Side-chain changes in an antibody Fv against ribonuclease VapC

The target is the bacterial ribonuclease VapC: MMVHLDTSVLVDALTGARRSFPPLERAVSRGHVIAISALALYEWVRGPRTPEEREDQEALLPSGEARGFGPAEAVRAADLYRALKRARGRDMDIAIAACALEHGARLWTLNPDDFQDIPGLRLYGDELKG

The starting Fv, numbered sequentially along each chain (H: heavy, L: light, no prefix for the target), is: VH: QVQLVQSGAEVKKPGSSVKVSCKASGYTSFLYIISWVRQAPGQGLEWIGGITVHYGNTNYNAKFQGRVTITVDKSTTTAYMELSSLRSEDTAVYFCARSEIGLRNLAFDVWGQGTTVTVSS VL: DIQMTQSPSSLSASVGDRVTITCKASQSINNHLAWYQQKPGKAPKFLIYAASQLDSGVPDRFSGSGSGTDFTLTISSLQPEDFATYFCQQSLDKSSTFGQGTKLEIK

The predicted pose of the binder on its target:
Amino acid sequence: MMVHLDTSVLVDALTGARRSFPPLERAVSRGHVIAISALALYEWVRGPRTPEEREDQEALLPSGEARGFGPAEAVRAADLYRALKRARGRDMDIAIAACALEHGARLWTLNPDDFQDIPGLRLYGDELKG
Amino acid sequence: QVQLVQSGAEVKKPGSSVKVSCKASGYTSFLYIISWVRQAPGQGLEWIGGITVHYGNTNYNAKFQGRVTITVDKSTTTAYMELSSLRSEDTAVYFCARSEIGLRNLAFDVWGQGTTVTVSS
Amino acid sequence: DIQMTQSPSSLSASVGDRVTITCKASQSINNHLAWYQQKPGKAPKFLIYAASQLDSGVPDRFSGSGSGTDFTLTISSLQPEDFATYFCQQSLDKSSTFGQGTKLEIK
């Protein structure tokens, strides 16, 4: 299946203790296709990344293959914003969710509570509890 | 133990092609890069290109662009390098090497034994 | 492309000597520098990554230093098995380049 990583998973996989890297290896080994949106890429790059961390990110998820945020994603993000009871201050998360929805992807995040109310969005990892 | 085992020596005529294989064993994931490096007799090491195994994305040295194709078969854990339009100056030992994503700054930490390719008329 | 220049191209030394090999990058590569040892007829052997981090099993007489553009490999007390050709490699960008090599010969 297609899985979009949000910034929280990417950071936790490639920096510090790298606690999300082993689960990421398992997902790829199971045949899942991992990707990031251009929005998650932006959040990653604007943060405090070392050259080593950028090199690892480029090898794992090349910037040139990041999933775009175009007009279809923008319209869906706007529709989500208008449909959500608590949308204020969540512009980036809603846009990332819209990108996952438009690409038929599940979203992998360390912050599932931030995405649980988004209509139609499926999260990666909940099915493993199964 | 991670190992890379390459196909045997090749003798080729100018203008032909060669395809070298590199089989990986002892791996538990696909999060690595297989790169190809050659060494002409008495010369240094020259990077040819590489492939990300999990994604299939390739990068080539501009010197070889248009003559080289690097592929990987994940079902057999085997990478291939095909070099076409061979010339005598392509005579070299061809190595495959591995970089593990997330480790050692992507240095080449495991090397195949090398494949001698001789191009002569 | 990032060019890597090693010096010297060759040197002669005796067992027990302290040996220094240098590598210079044409632009900053931070610490993205690896060192390899190669004996005749063999594949290169990985020694050092991140300019200074020894791979497991590499003797502690080997050390690396430097950052930015200037890097050094040092062997503190040369052993008979250390006579080989040494290569540096940058891995900062996708076009991975090697220095031309330094041949270390017995005097």

Every structure and binding effect here is computed, not measured.

Round 1. Problem: H:Leu106, in CDR-H3, rests against Glu55 of the target. Is the H:Leu106 to Tyr variant worse at binding than the starting design? Solution: Yes, it is predicted to be far worse, so the start remains the current lead. The model finds no reliable placement for the variant. Perhaps the interface, as it stands in this design, cannot accommodate the larger ring.

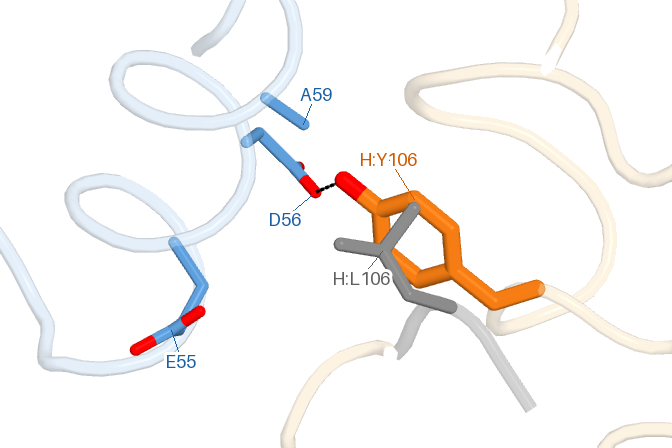
H:Leu106 to Tyr, with the old side chain in gray, the new one in orange, and target residues Glu55, Asp56 and Ala59 in blue. Throughout, dashed lines are the polar contacts of just the one model drawn; some don't hold up in repeat predictions, and the text doesn't count them.

Round 2. Problem: H:Asn105, also in CDR-H3, lies against Glu52. Should H:Asn105 to Leu be considered a gain-of-binding change? Solution: No, it loses predicted binding, and its contacts are uncertain. A polar amide probably makes a better neighbour for an acidic side chain than a hydrocarbon does.

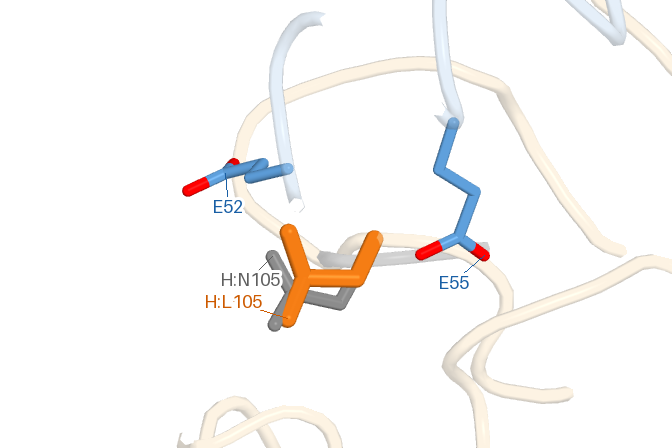
H:Asn105 to Leu, overlaid on the earlier pose beside Glu52 and Glu55.

Round 3. Problem: H:Thr52, in CDR-H2, only grazes Ala59. Suppose you are deciding whether to order H:Thr52 to Glu: does it bind better or worse than the current lead? Solution: Worse; predicted binding drops sharply. No dependable pose emerges, but glutamate is longer than threonine and may bring its negative charge too near the target's Glu58.

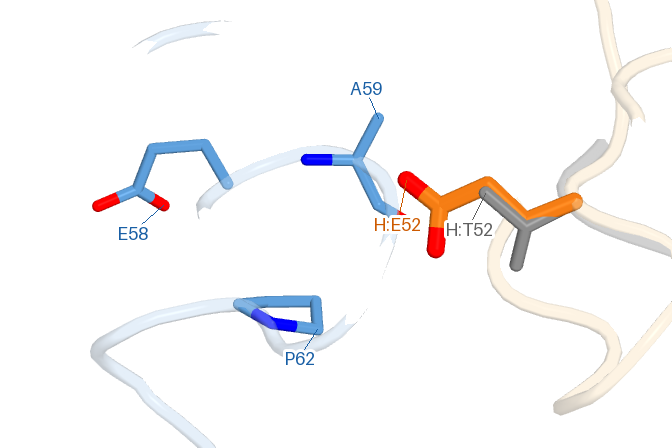
H:Thr52 to Glu, with Glu58, Ala59 and Pro62.

Round 4. Problem: L:His32, in CDR-L1, leans on Glu52 and hydrogen-bonds to its backbone. Is the binder improved by L:His32 to Ala? Solution: It appears not; computed binding worsens greatly, and the docking becomes uncertain. A methyl group offers no hydrogen bond and little surface, so the hold on Glu52 is probably lost.

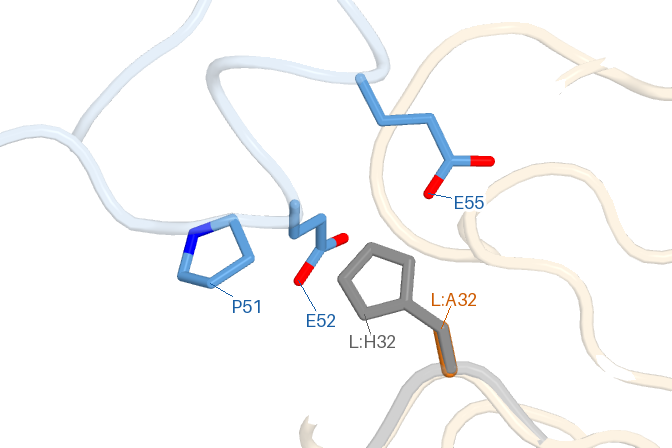
L:His32 to Ala, overlaid on the earlier pose near Pro51, Glu52 and Glu55.

Round 5. Problem: The current lead still has that histidine against Glu52. Is the L:His32 to Gln variant worse at binding? Solution: Yes, it is predicted to be much worse, with no trustworthy pose. Glutamine can form hydrogen bonds, yet it fares badly just as alanine does. This suggests that the shape of the ring matters as well as its polarity.

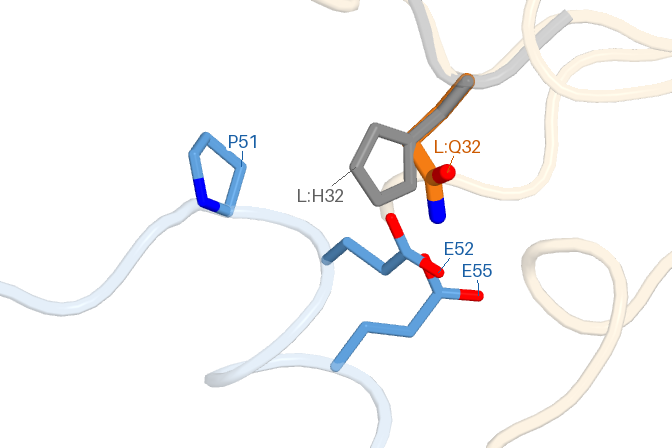
L:His32 to Gln, placed on the earlier pose with Pro51, Glu52 and Glu55.

Round 6. Problem: Return to H:Thr52 and its faint contact with Ala59. Does H:Thr52 to Met count as a gain-of-binding change? Solution: No, it loses a great deal of predicted binding, and the model cannot settle on a complex. Methionine is uncharged, so repulsion cannot explain both changes here. A likelier common cause is that long side chains fit poorly where the compact threonine sits.

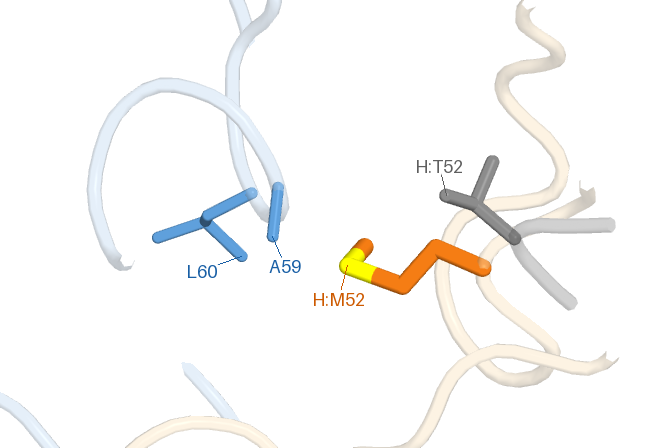
H:Thr52 to Met, with Ala59 and Leu60.

Round 7. Problem: H:His54, in CDR-H2, sits against Leu60 and hydrogen-bonds to its backbone. If you order H:His54 to Tyr, should you expect better or worse binding than the current lead? Solution: Worse; modelled binding falls steeply. The new contacts cannot be read with confidence. Tyrosine keeps a ring, but its hydroxyl lies farther out than histidine's nitrogens and probably cannot make the same bond.

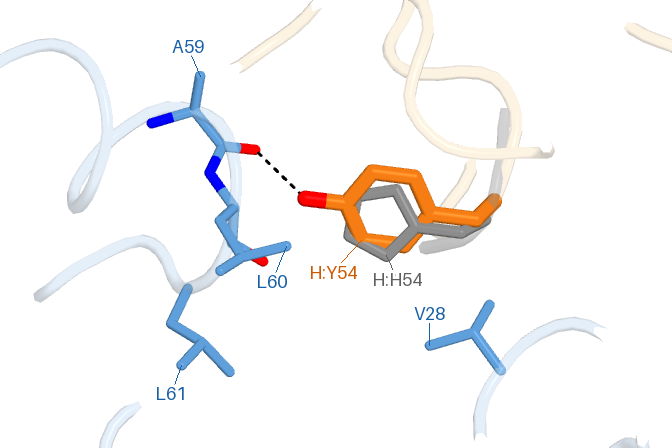
H:His54 to Tyr, with Val28, Ala59, Leu60 and Leu61.

Round 8. Problem: H:Ile101, in CDR-H3, nestles against Phe21, Ala59 and Leu60. Is the binder improved by H:Ile101 to Val? Solution: It appears not; predicted binding is far weaker, and no convincing pose is found. Valine is only one carbon smaller, but that carbon may be what reaches this hydrophobic patch.

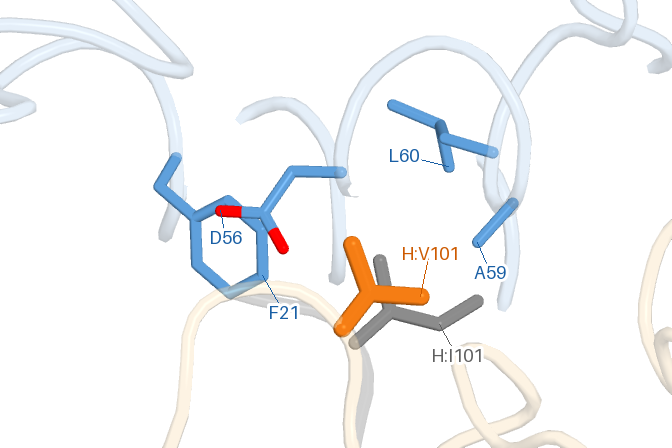
H:Ile101 to Val, with Phe21, Asp56, Ala59 and Leu60.

Round 9. Problem: H:Ile33, in CDR-H1, just brushes Ala59. Is the H:Ile33 to Leu variant worse at binding than the current lead? Solution: Yes, far worse in the prediction, and its placement is unclear. So slight a contact does not explain the loss. Moving the side chain's branch point might disturb the way the binder's own loops fit together.

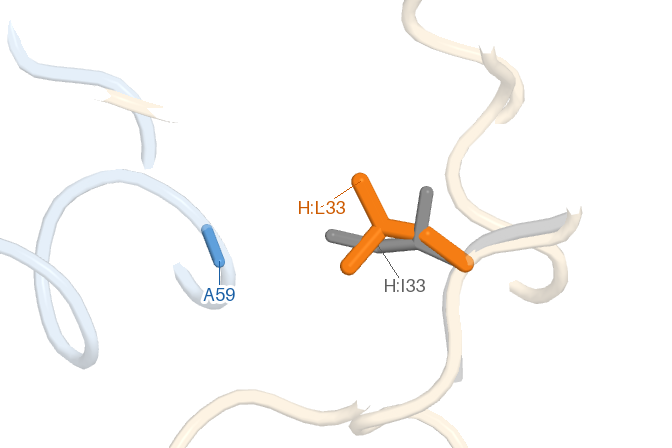
H:Ile33 to Leu, overlaid on the earlier pose next to Ala59.

Round 10. Problem: Consider again H:His54, which touches Leu60 and bonds to its backbone. Should H:His54 to Met be considered a gain-of-binding change? Solution: No, it loses computed binding, though less than with tyrosine. The pose is again uncertain. Flexible methionine may fit more easily than tyrosine, but its side chain cannot donate a hydrogen bond as histidine can.

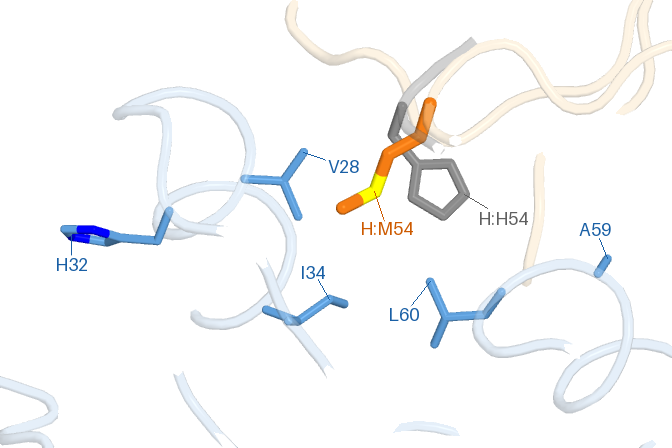
H:His54 to Met, with target residues Val28, His32, Ile34, Ala59 and Leu60.

Round 11. Problem: L:Asp93, in CDR-L3, has no lasting contact with the target. You are weighing an order for L:Asp93 to Leu: does it bind better or worse than the current lead? Solution: Better; predicted binding improves greatly, and this variant becomes the current lead. L:Leu93 lies against Glu58 and Ala59, and its backbone hydrogen-bonds to Glu55. Elsewhere, the H:Gly102 backbone gains a bond to Asp56 and L:Leu92 settles against Glu55, while H:Leu106 eases off Glu55 and L:His32 loses its bond to the Glu52 backbone. Removing a negative charge probably lets the loop approach this acidic helix, where leucine adds nonpolar contact.

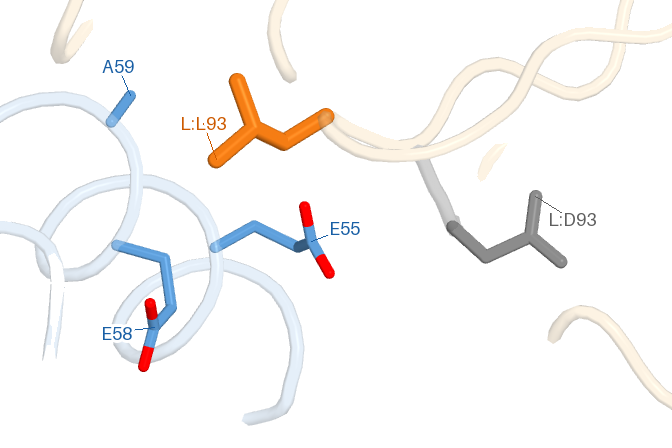
L:Asp93 to Leu, with the old binder overlaid on the new pose beside Glu55, Glu58 and Ala59.

Round 12. Problem: With L:Leu93 in place, H:Leu106 only skims Glu55, Asp56 and Ala59. Is this binder improved by H:Leu106 to Tyr? Solution: It appears so; predicted binding is stronger, and the change joins the current lead. H:Tyr106 presses against those same residues and hydrogen-bonds to Asp56, which gives up its bond to H:Gly102. The same change does badly in round 1, and the two backgrounds differ only at light-chain position 93. L:Leu93 plausibly seats the helix so that the ring has a gap to fill.

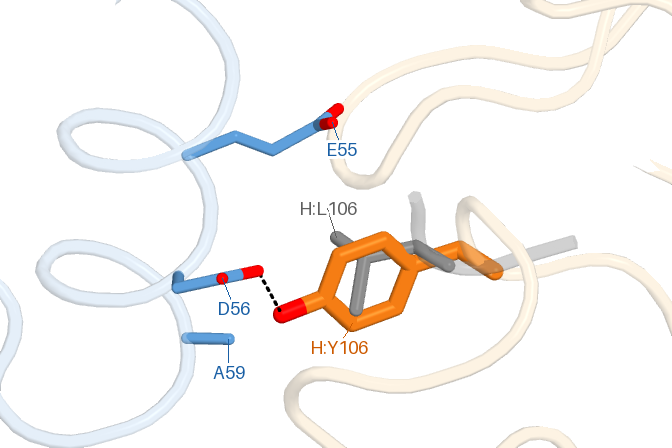
H:Leu106 to Tyr, with Glu55, Asp56 and Ala59.

Round 13. Problem: H:Leu31, in CDR-H1, is tucked among Phe21, Glu25, Val28 and Leu60. Is the H:Leu31 to Asp variant worse at binding than the current lead? Solution: Yes, it is predicted to be far worse, and no reliable complex results. Aspartate would put a charge into a largely hydrophobic site, beside the like charge of Glu25, and both are probably costly.

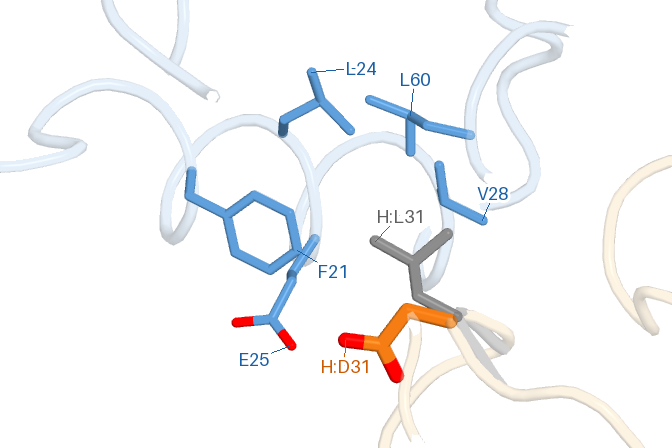
H:Leu31 to Asp, overlaid on the earlier pose among Phe21, Leu24, Glu25, Val28 and Leu60.

Round 14. Problem: In the current lead, L:Leu92 of CDR-L3 makes only glancing contact with Glu55. Should L:Leu92 to Ser be considered a gain-of-binding change? Solution: Yes, it gains predicted binding and is carried forward. Serine touches Glu55 just as lightly, so the contacts do not explain the gain. A small polar group may simply suit a spot where leucine has little to pack against.

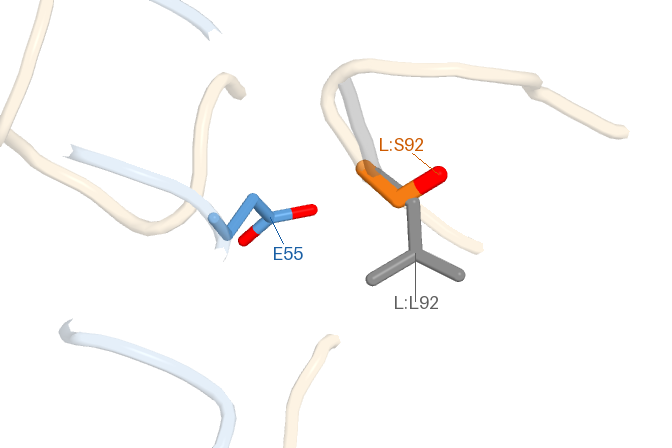
L:Leu92 to Ser, beside Glu55.

Round 15. Problem: H:Tyr106 now rests on Glu55 and Ala59 and hydrogen-bonds to Asp56. Before ordering H:Tyr106 to Lys, would you expect it to bind better or worse than the current lead? Solution: Worse; computed binding drops, and tyrosine stays. Yet H:Lys106 forms salt bridges with Glu52, Glu55 and Asp56 and still lies against Glu55. In addition, H:Thr52 closes on Ala59, H:Tyr55 hydrogen-bonds to Glu65, and the H:Gly102 backbone regains its bond to Asp56. These added contacts do not account for a loss. Stripping water from the charged groups, and giving up the ring's contact with Ala59, may cost more than the salt bridges return.

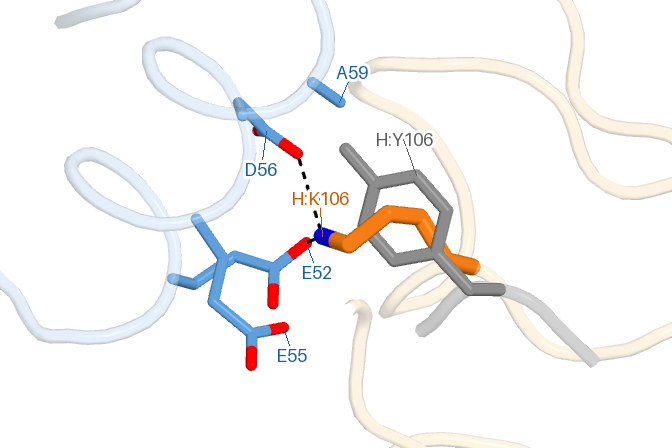
H:Tyr106 to Lys, with Glu52, Glu55, Asp56 and Ala59.

The best design of the series is that of round 14, which combines L:Asp93 to Leu, H:Leu106 to Tyr and L:Leu92 to Ser. It is predicted to bind far better than the start, and its interface is modelled with confidence.

Its sequence is: VH: QVQLVQSGAEVKKPGSSVKVSCKASGYTSFLYIISWVRQAPGQGLEWIGGITVHYGNTNYNAKFQGRVTITVDKSTTTAYMELSSLRSEDTAVYFCARSEIGLRNYAFDVWGQGTTVTVSS VL: DIQMTQSPSSLSASVGDRVTITCKASQSINNHLAWYQQKPGKAPKFLIYAASQLDSGVPDRFSGSGSGTDFTLTISSLQPEDFATYFCQQSSLKSSTFGQGTKLEIK

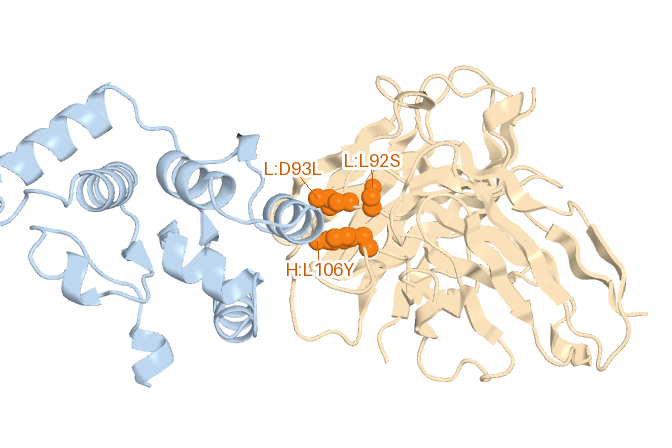
The whole final complex, with the target in pale blue, the binder in pale orange and the side chains that differ from the start as orange spheres.

What, then, does VapC want from a binder? At the hydrophobic patch formed by Phe21, Val28, Ala59 and Leu60, the predictions favor nonpolar side chains with enough reach, namely H:Leu31 and H:Ile101, along with H:His54 bonding to the Leu60 backbone. H:Ser29, H:Phe30, H:Tyr55, H:Asn57 and H:Gly102 also touch the target in the final model, but no variant tests them.

Along the acidic helix bearing Glu52, Glu55, Asp56 and Glu58, the predictions favor close packing backed by hydrogen bonds. That means L:His32 on Glu52, the uncharged L:Leu93 on Glu55, Glu58 and Ala59, and H:Tyr106 bonding to Asp56, provided L:Leu93 is present. Where contact is slight, they prefer the small, polar L:Ser92 and the beta-branched H:Thr52 and H:Ile33.

The predictions argue against acidic side chains facing either surface, long replacements for H:Thr52, leucine in place of H:Asn105, a shortened H:Ile101, and the tested substitutes for either histidine. Even opposite charge is no guarantee: against this acidic helix, they favor a well-seated tyrosine over a lysine and its salt bridges.